The target is a bAvd-like domain-containing protein from Clostridia.

Target sequence: MNADFKILQKTYDMILYGNECLRQFPKHEKHVMAADIRKTMSEITHLIIRANKKYHKKTTLQEIDIELEWLRMQIRLAADLKVRYLPLRKYEHWSKMLNEIGRMLGGWMKSAK

Starting binder: MTKKEKKKAAIKVFKKYLKQVKKAPTDTKAFVYLLLAAGKAAVQEGKEPLIKNPKLKQYMREFSNSETAEERKEVMIKLLEELISS

Computed backbone of the complex, before any changes:
């Protein structure tokens, strides 16, 4: 219960940071990559809320785990510096936030049914 | 549609986009094709294949840890090939 609230809080903080990063993407390439990253962040939130409501939640927690890996892929590609969508400093901070959420998720998965 | 028919439809999607990923001139363009493939396949069979295959998670992590565009493109090919064969 308290751990469930903490992961949702950390996810909210991550989304605020991520949306600020996305605002700074180049306008001419913003539609595809930025929109897709927002969709992934939204899906993570929806899945956390769903997992919190379910008695049998293992599959939903595994879905969150996969969406986190997907988000790591997306921000890594944005940080590919050929086009400089995401400065290295911001990539590192965003990645650290995802790592924190991943650690909380790992603990939740160990205690979940 | 039956589960078998949904899987066959998803594999057809993955095969189509694997060709596009292989032809893509950059890892960025290849990734757009990967995203399109994932979205269209999820309409057919959801995300169960991604959840149940730990090799896919391993490849996704390899992508995130890659240092070059060529490495990222190769990992995207591995991802699609694993989705087709699983």

All structures and binding effects described here were computed, and none was measured.

## Variant 1: R61P, F63L, L79M

With R61P, F63L and L79M, the binder was predicted to bind less avidly than the starting design. Binder Arg61 had formed a salt bridge with target Glu69, and binder Phe63 had rested against target Met73 and Leu77, while binder Leu79 only grazed Met73. The variant could not be placed reliably on the target. Proline both removes the charge and tends to disrupt a helix, which may have contributed. The starting sequence remained the working design.

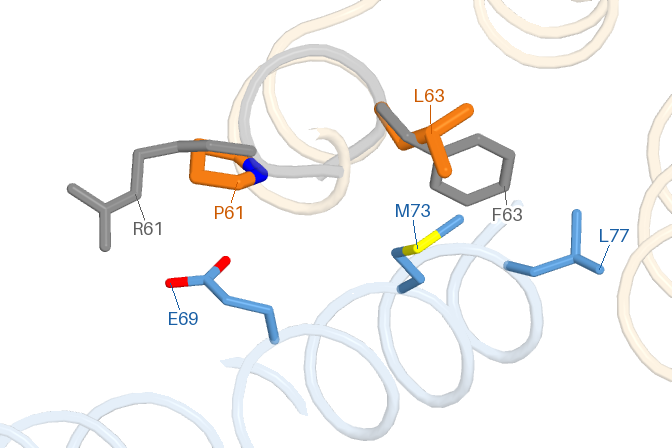
F63L and R61P overlaid on the earlier pose near target Glu69, Met73 and Leu77, with old side chains gray, new ones orange and target residues blue. Each close-up shows one of several predicted models, with close polar atoms joined by dashes; some don't hold up in repeat predictions, and the text doesn't count them.

## Variant 2: L35V, A38T, I51M

L35V, A38T and I51M gave a worse predicted binder than the working design. Binder Leu35 had touched target Asp36 and Trp70, and binder Ile51 had met target Gln62 and Glu63; binder Ala38 had no consistent partner. The shorter valine may have lacked leucine's reach, but no dependable complex emerged to show this.

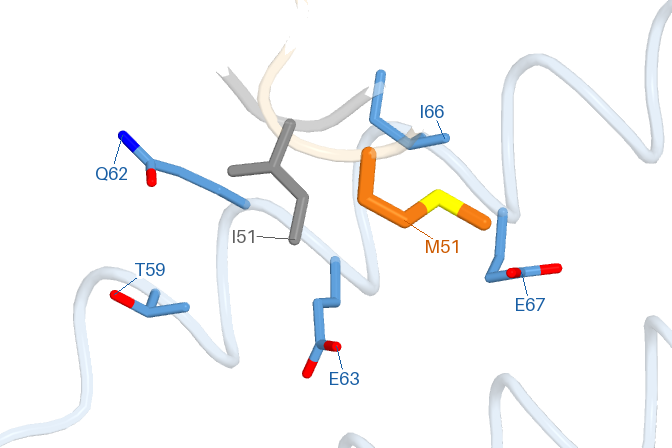
I51M overlaid on the earlier pose near target Gln62, Glu63 and Ile66.

## Variant 3: F31L, L50W, F63V

Against the working design, F31L, L50W and F63V came out worse in the prediction. Both binder phenylalanines had covered target Met73 and Leu77, and binder Leu50 had lain against target Ile66. The new arrangement was uncertain. Shrinking two aromatic side chains plausibly left a hydrophobic patch poorly covered, although the bulky tryptophan could also have interfered.

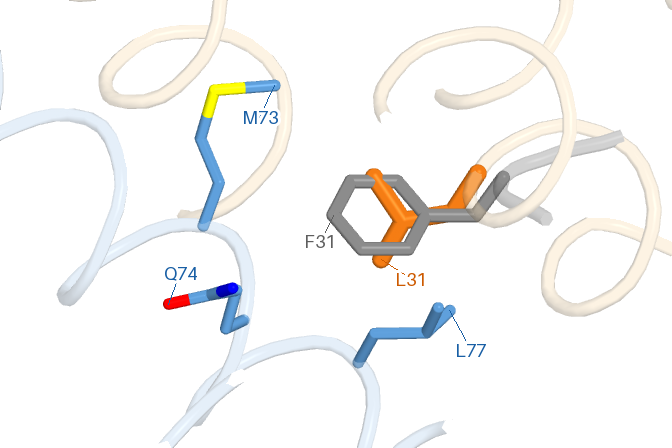
F31L overlaid on the earlier pose near target Met73, Gln74 and Leu77.

## Variant 4: M60T, S64F, S66W

With M60T, S64F and S66W, weaker binding was expected. Binder Met60 had spanned target Glu69, Trp70 and Met73. Binder Ser64 had hydrogen-bonded to the backbone of target Met73, and the backbone of binder Ser66 to target Arg76. No reliable placement was found, but threonine is shorter than methionine, and phenylalanine lacks serine's hydroxyl, so both packing and hydrogen bonding may have suffered.

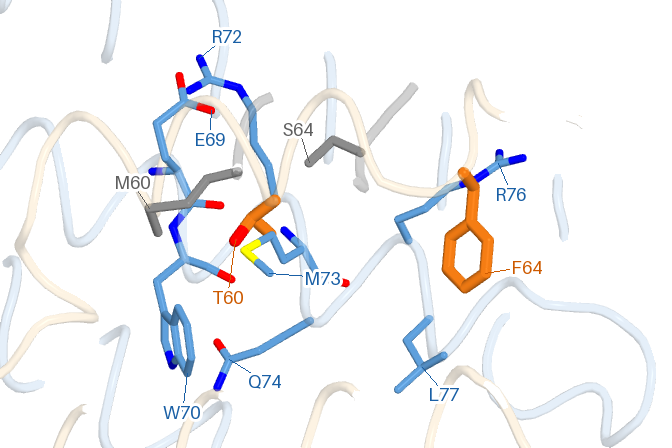
S64F and M60T overlaid on the earlier pose near target Glu69, Trp70 and Met73.

## Variant 5: I51S, R61N, R72N

I51S, R61N and R72N made a poorer binder in the model, with no well-defined position on the target. Binder Arg61 and Arg72 had formed salt bridges with target Glu69 and Asp80, respectively, which neutral asparagines cannot do. Serine probably also gave up some of binder Ile51's packing against target Gln62 and Glu63.

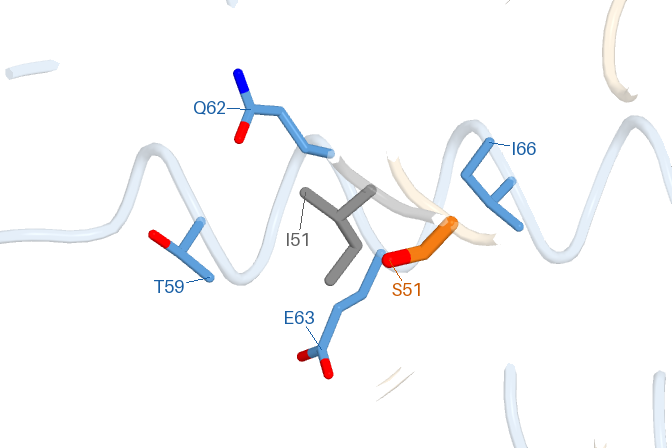
I51S overlaid on the earlier pose near target Gln62, Glu63 and Ile66.

## Variant 6: V32A, F63L, E67Y

Compared with the working design, still the starting sequence, V32A, F63L and E67Y lowered predicted binding. Binder Val32 had touched the target's own Val32, binder Phe63 had covered target Met73 and Leu77, and binder Glu67 had only brushed target Arg76. Two smaller side chains suggested a loss of hydrophobic packing, though the complex was too uncertain to confirm it.

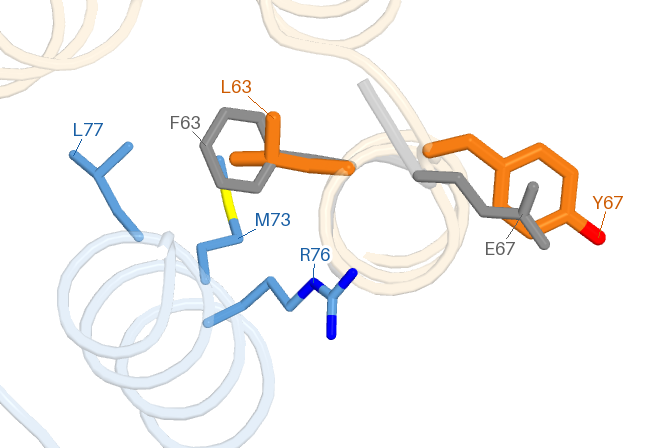
F63L and E67Y overlaid on the earlier pose near target Met73, Arg76 and Leu77.

## Variant 7: L34A, G46S, K47R, R72V

With L34A, G46S, K47R and R72V, the binder was predicted to bind far more avidly. It shifted on the target. Binder Ala34 gave up leucine's contact with target Trp70, and loop position 46 still had no consistent partner. In the binder's third helix, Arg47 paired with target Glu63, whereas lysine had paired with Glu67. Binder Val72 lost the salt bridge to target Asp80 but rested against target Arg76, where arginine had brought a like charge.

Elsewhere, binder Val32 gained contacts with target Leu77 and Asp80, and the backbone of binder Thr26 hydrogen-bonded to target Lys82. Binder Phe31 left target Gln74 and Leu77, and binder Leu35 left target Asp36. The gain may have come from this reseating as a whole; no single substitution could be credited. This variant became the working design.

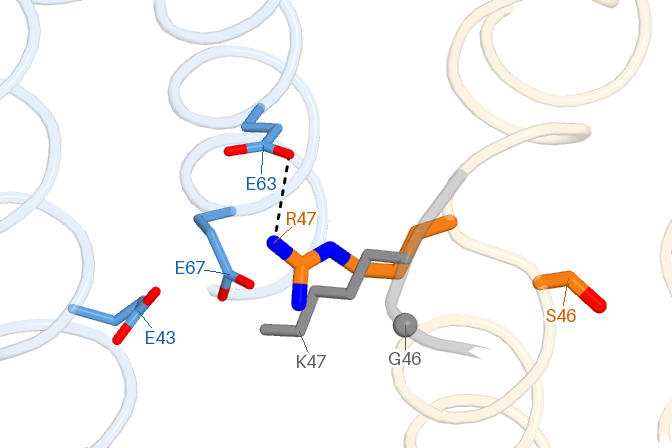
K47R and G46S with target Glu43, Glu63 and Glu67.

## Variant 8: K29Q, K40R, F63V, S66Q

K29Q, K40R, F63V and S66Q gave a far worse predicted binder. In the working design, binder Lys40 paired with target Asp36 and lay against Trp70, binder Lys29 touched target Lys82, and binder Ser66 kept its backbone bond to target Arg76. The variant had no dependable placement. Arginine preserves lysine's charge but changes its shape, and valine probably could not replace binder Phe63 over target Met73 and Leu77.

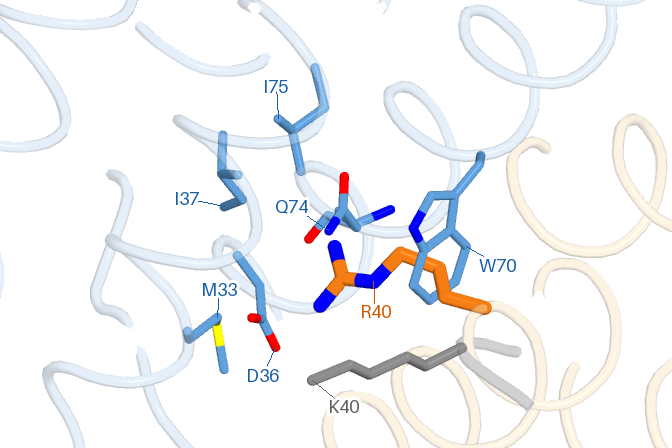
K40R overlaid on the earlier pose near target Asp36, Trp70 and Gln74.

## Variant 9: T26Q, D27Y, V43L, S64Q

Against the working design, T26Q, D27Y, V43L and S64Q were computed to be far worse. Binder loop residues Thr26 and Asp27 had respectively bonded to and grazed target Lys82, and binder Val43 had touched target Trp70. Binder Ser64 had sat against target Arg72 while bonding to the Met73 backbone. Glutamine may have been too long for that close approach, although the new contacts could not be established.

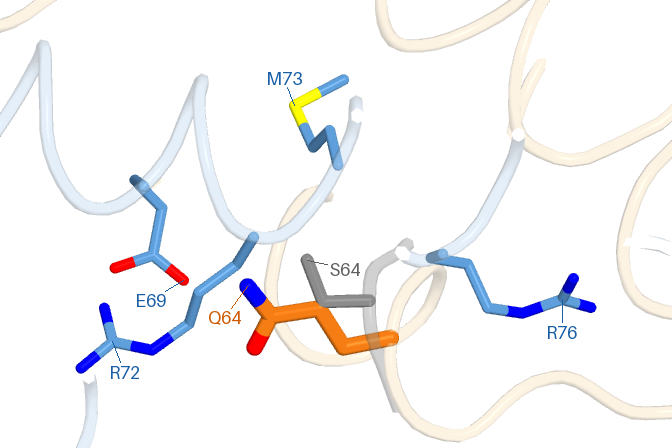
S64Q overlaid on the earlier pose near target Arg72, Met73 and Arg76.

## Variant 10: L35F, V43A, L50F, S66T

With L35F, V43A, L50F and S66T, modelled binding was much weaker. Binder Leu35, Val43 and Leu50 had met target Leu77, Trp70 and Ile66, respectively, and the binder's Ser66 backbone had bonded to target Arg76. No trustworthy complex resulted. The three packing residues all stayed hydrophobic, so their size and shape may have been the problem.

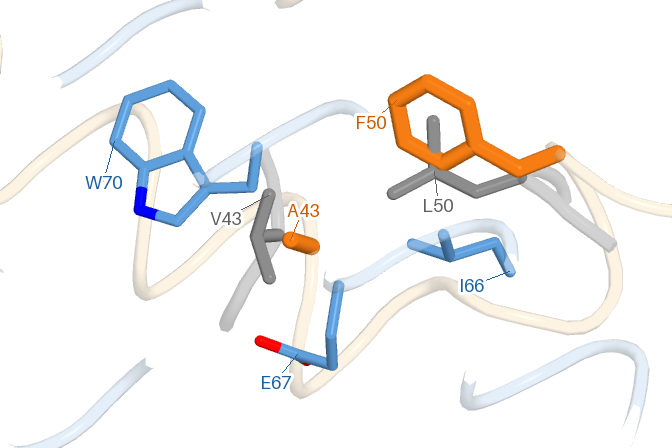
V43A and L50F with target Ile66, Glu67 and Trp70.

## Variant 11: Y33W, L35Q, L36A, A69K

Y33W, L35Q, L36A and A69K produced a much poorer predicted binder, with no settled placement. Binder Leu35 and Leu36 had both touched target Leu77, with Leu36 also reaching Met33 and Trp70. Making one polar and the other small probably weakened this hydrophobic face. Binder Tyr33 had hydrogen-bonded to target Tyr85, and binder Ala69 had skimmed target Lys82, a potentially repulsive neighbor for a new lysine.

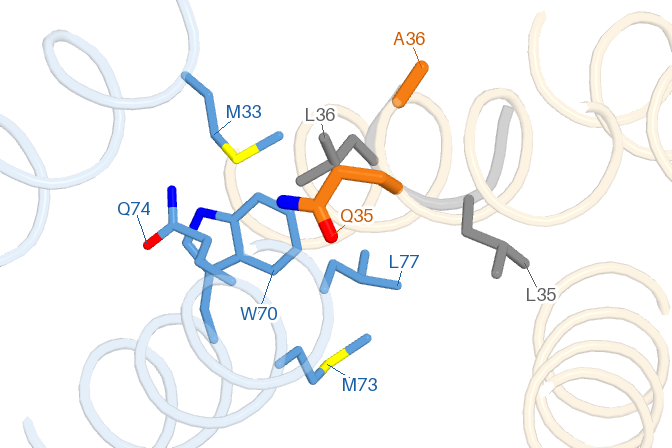
L35Q and L36A overlaid on the earlier pose near target Met33, Trp70 and Leu77.

## Variant 12: Y33F, L36Y, V72R

Relative to the working design, Y33F, L36Y and V72R improved predicted binding. In the binder's second helix, Tyr36 kept leucine's contacts with target Met33, Trp70 and Leu77 and added packing and hydrogen bonds with Asp36 and Gln74. Tyrosine seemed suited to this mixed site, offering a ring to the nonpolar residues and a hydroxyl to the polar ones.

Binder Phe33 exchanged the hydrogen bond to target Tyr85 for packing against Met33 and Leu81. Restored binder Arg72 recovered its salt bridge to target Asp80, despite the nearby positive charge of target Arg76. Binder Lys29 and Val32 also reached target Leu81, while binder Thr26 lost its bond to target Lys82. The three substitutions could not be credited separately, and all were carried into the new working design.

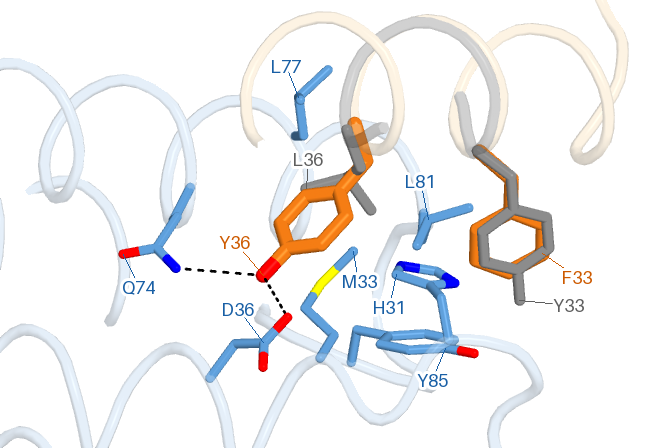
L36Y and Y33F with target Met33, Asp36, Gln74, Leu77, Leu81 and Tyr85.

## Variant 13: K29V, V43I, I51Y, S64D

With K29V, V43I, I51Y and S64D, the binder was expected to bind far less avidly. Binder Asp64 stayed against target Arg72 but lost the hydrogen bond to the Met73 backbone, plausibly because a charged aspartate cannot donate one. Binder Val29 lost lysine's contact with target Leu81. These losses apparently outweighed the packing elsewhere: binder Ile43 still met target Trp70, and binder Tyr51 reached target Ile66 as well as Gln62.

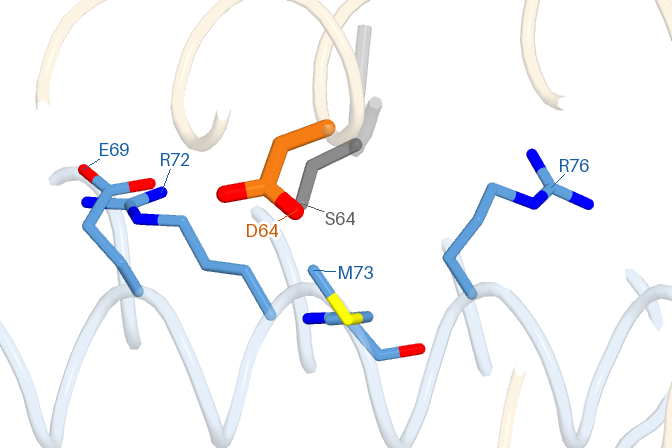
S64D with target Glu69, Arg72, Met73 and Arg76.

## Variant 14: F33N, L50I, R61T

F33N, L50I and R61T brought essentially no change in predicted binding. Binder Asn33 lost the packing against target Met33 and Leu81, while binder Ile50 stayed on target Ile66. Binder Thr61 replaced the salt bridge to target Glu69 with a hydrogen bond, and binder Lys57 took up a salt bridge to that glutamate, perhaps compensating. The ring at binder position 33 thus appeared dispensable here. The working design was kept.

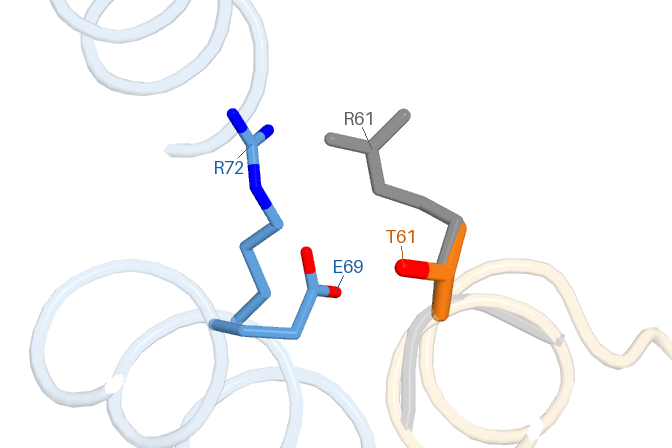
R61T with target Glu69 and Arg72.

## Variant 15: V43L, I51V, R61N

Against the working design, V43L, I51V and R61N were modelled as about equivalent. Binder Leu43 still touched target Trp70, and binder Val51 met target Glu63 and Ile66 in addition to Gln62. Binder Asn61 hydrogen-bonded to target Glu69, again suggesting that a neutral polar residue could stand in for arginine. V43L and R61N had each appeared in a poorer variant, a reminder that a group's result need not apply to every member. None of the three was carried forward.

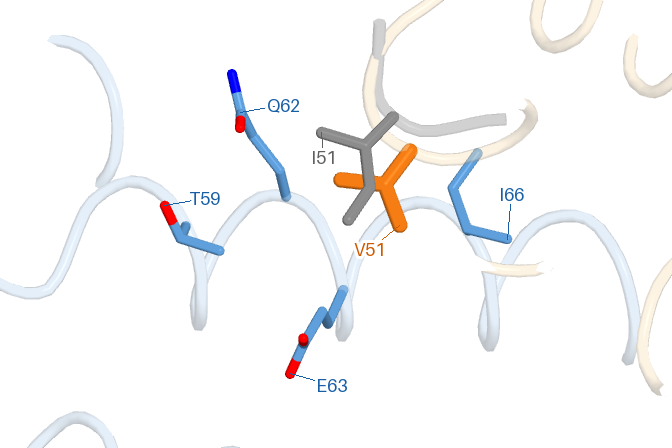
I51V with target Gln62, Glu63 and Ile66.

## Variant 16: V32D, R61E, F63I

With V32D, R61E and F63I, predicted binding fell sharply. Binder Asp32 gained a salt bridge to target Lys82 but sat near the negative charge of target Asp80. Binder Glu61 likewise faced target Glu69, turning a charge pair into a probable repulsion. Binder Ile63 kept target Met73 but lost Leu77, as did binder Leu35 in the latter case. Both charge conflict and thinner packing may have contributed.

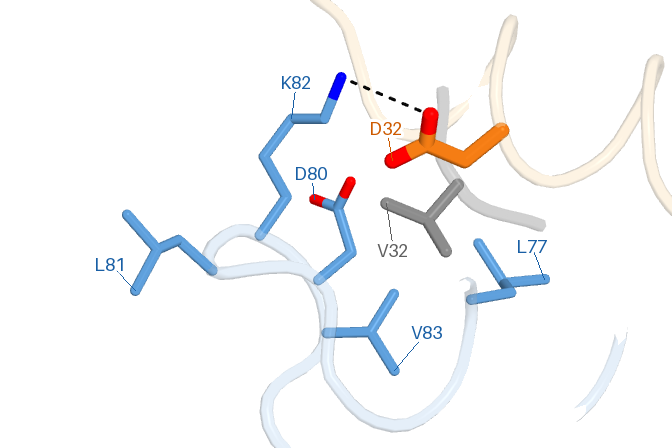
V32D with target Leu77, Asp80, Leu81 and Lys82.

## Variant 17: Y36L, S46G, R47K, R61T

Y36L, S46G, R47K and R61T gave a far worse computed binder that could not be positioned reliably. Leucine could not supply binder Tyr36's hydrogen bonds to target Asp36 and Gln74. Binder Arg47 had by then been paired with target Glu67, and binder Arg61 with target Glu69, while binder Ser46 had no regular partner. Since R61T had been tolerated before, the three reversions were the likelier cause, though none was isolated.

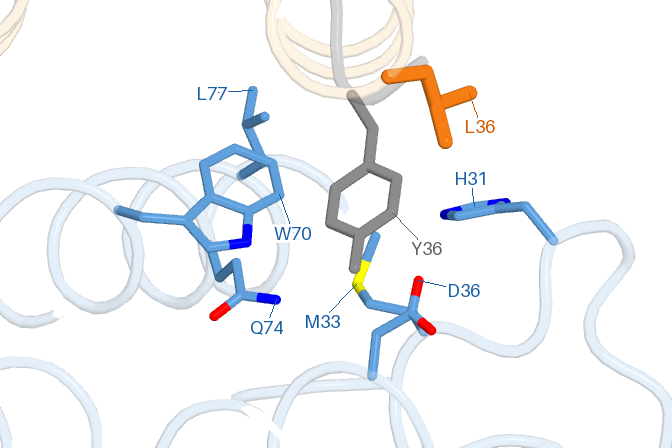
Y36L overlaid on the earlier pose near target Met33, Asp36, Trp70 and Gln74.

## Variant 18: K40V, K57H, S66Q

Compared with the working design, K40V, K57H and S66Q were predicted to be far worse. Binder Lys40 had paired with target Asp36 and touched Trp70, binder Lys57 had paired with target Asp65, and binder Ser66 had only brushed target Arg76. None of the replacements held a lasting contact. The binder shifted, and its Tyr36 lost packing against target Asp36 and Gln74 along with the hydrogen bond to Gln74. The lysines may therefore have helped hold the binder in place.

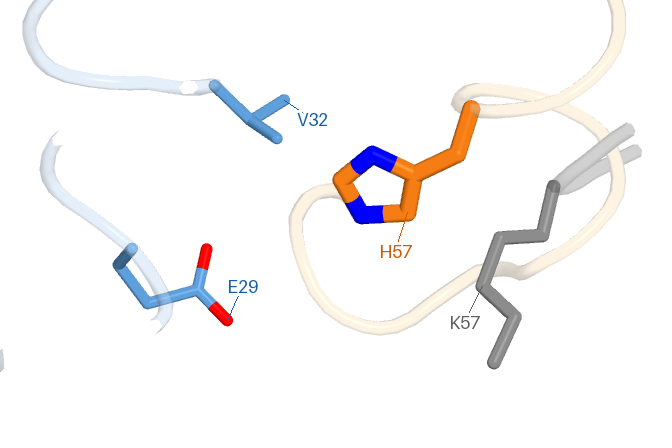
K57H, with the old binder overlaid on the new pose, near target Glu29 and Val32.

## What the predictions favored

The best design was variant 12, predicted to bind far better than the start and with a confidently modelled interface. It carried Y33F, L34A, L36Y, G46S and K47R, with binder position 72 back at arginine.

Final binder: MTKKEKKKAAIKVFKKYLKQVKKAPTDTKAFVFALYAAGKAAVQESREPLIKNPKLKQYMREFSNSETAEERKEVMIKLLEELISS

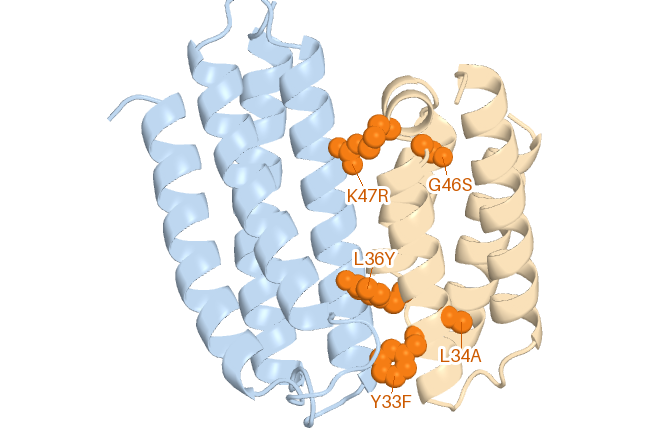
The whole final complex, with the target pale blue, the binder pale orange and side chains that differ from the start as orange spheres.

Because substitutions always came in groups, the preferences at single positions remained inferences. The predictions favored hydrophobic cover along target Ile66, Trp70, Met73, Leu77 and Leu81, supplied chiefly by binder Val32, Leu35, Val43, Leu50, Met60 and Phe63. At binder position 36 they favored tyrosine, which joined this packing while hydrogen-bonding to target Asp36 and Gln74. At position 64 they favored serine, a small donor able to reach the target backbone.

Around this core, they favored positive side chains opposite the target's acids: binder Lys40, Arg47, Lys57 and Arg72 against target Asp36, Glu67, Asp65 and Asp80, respectively. Binder position 61 accepted arginine, threonine or asparagine, position 33 tolerated asparagine, and positions 43, 50 and 51 allowed modest aliphatic exchanges.

The predictions disfavored variants that shrank binder Phe63, replaced Leu35 or Ser64, removed the positive charges at positions 40 and 57, or put acidic side chains at positions 32 and 61 beside the target's own acids.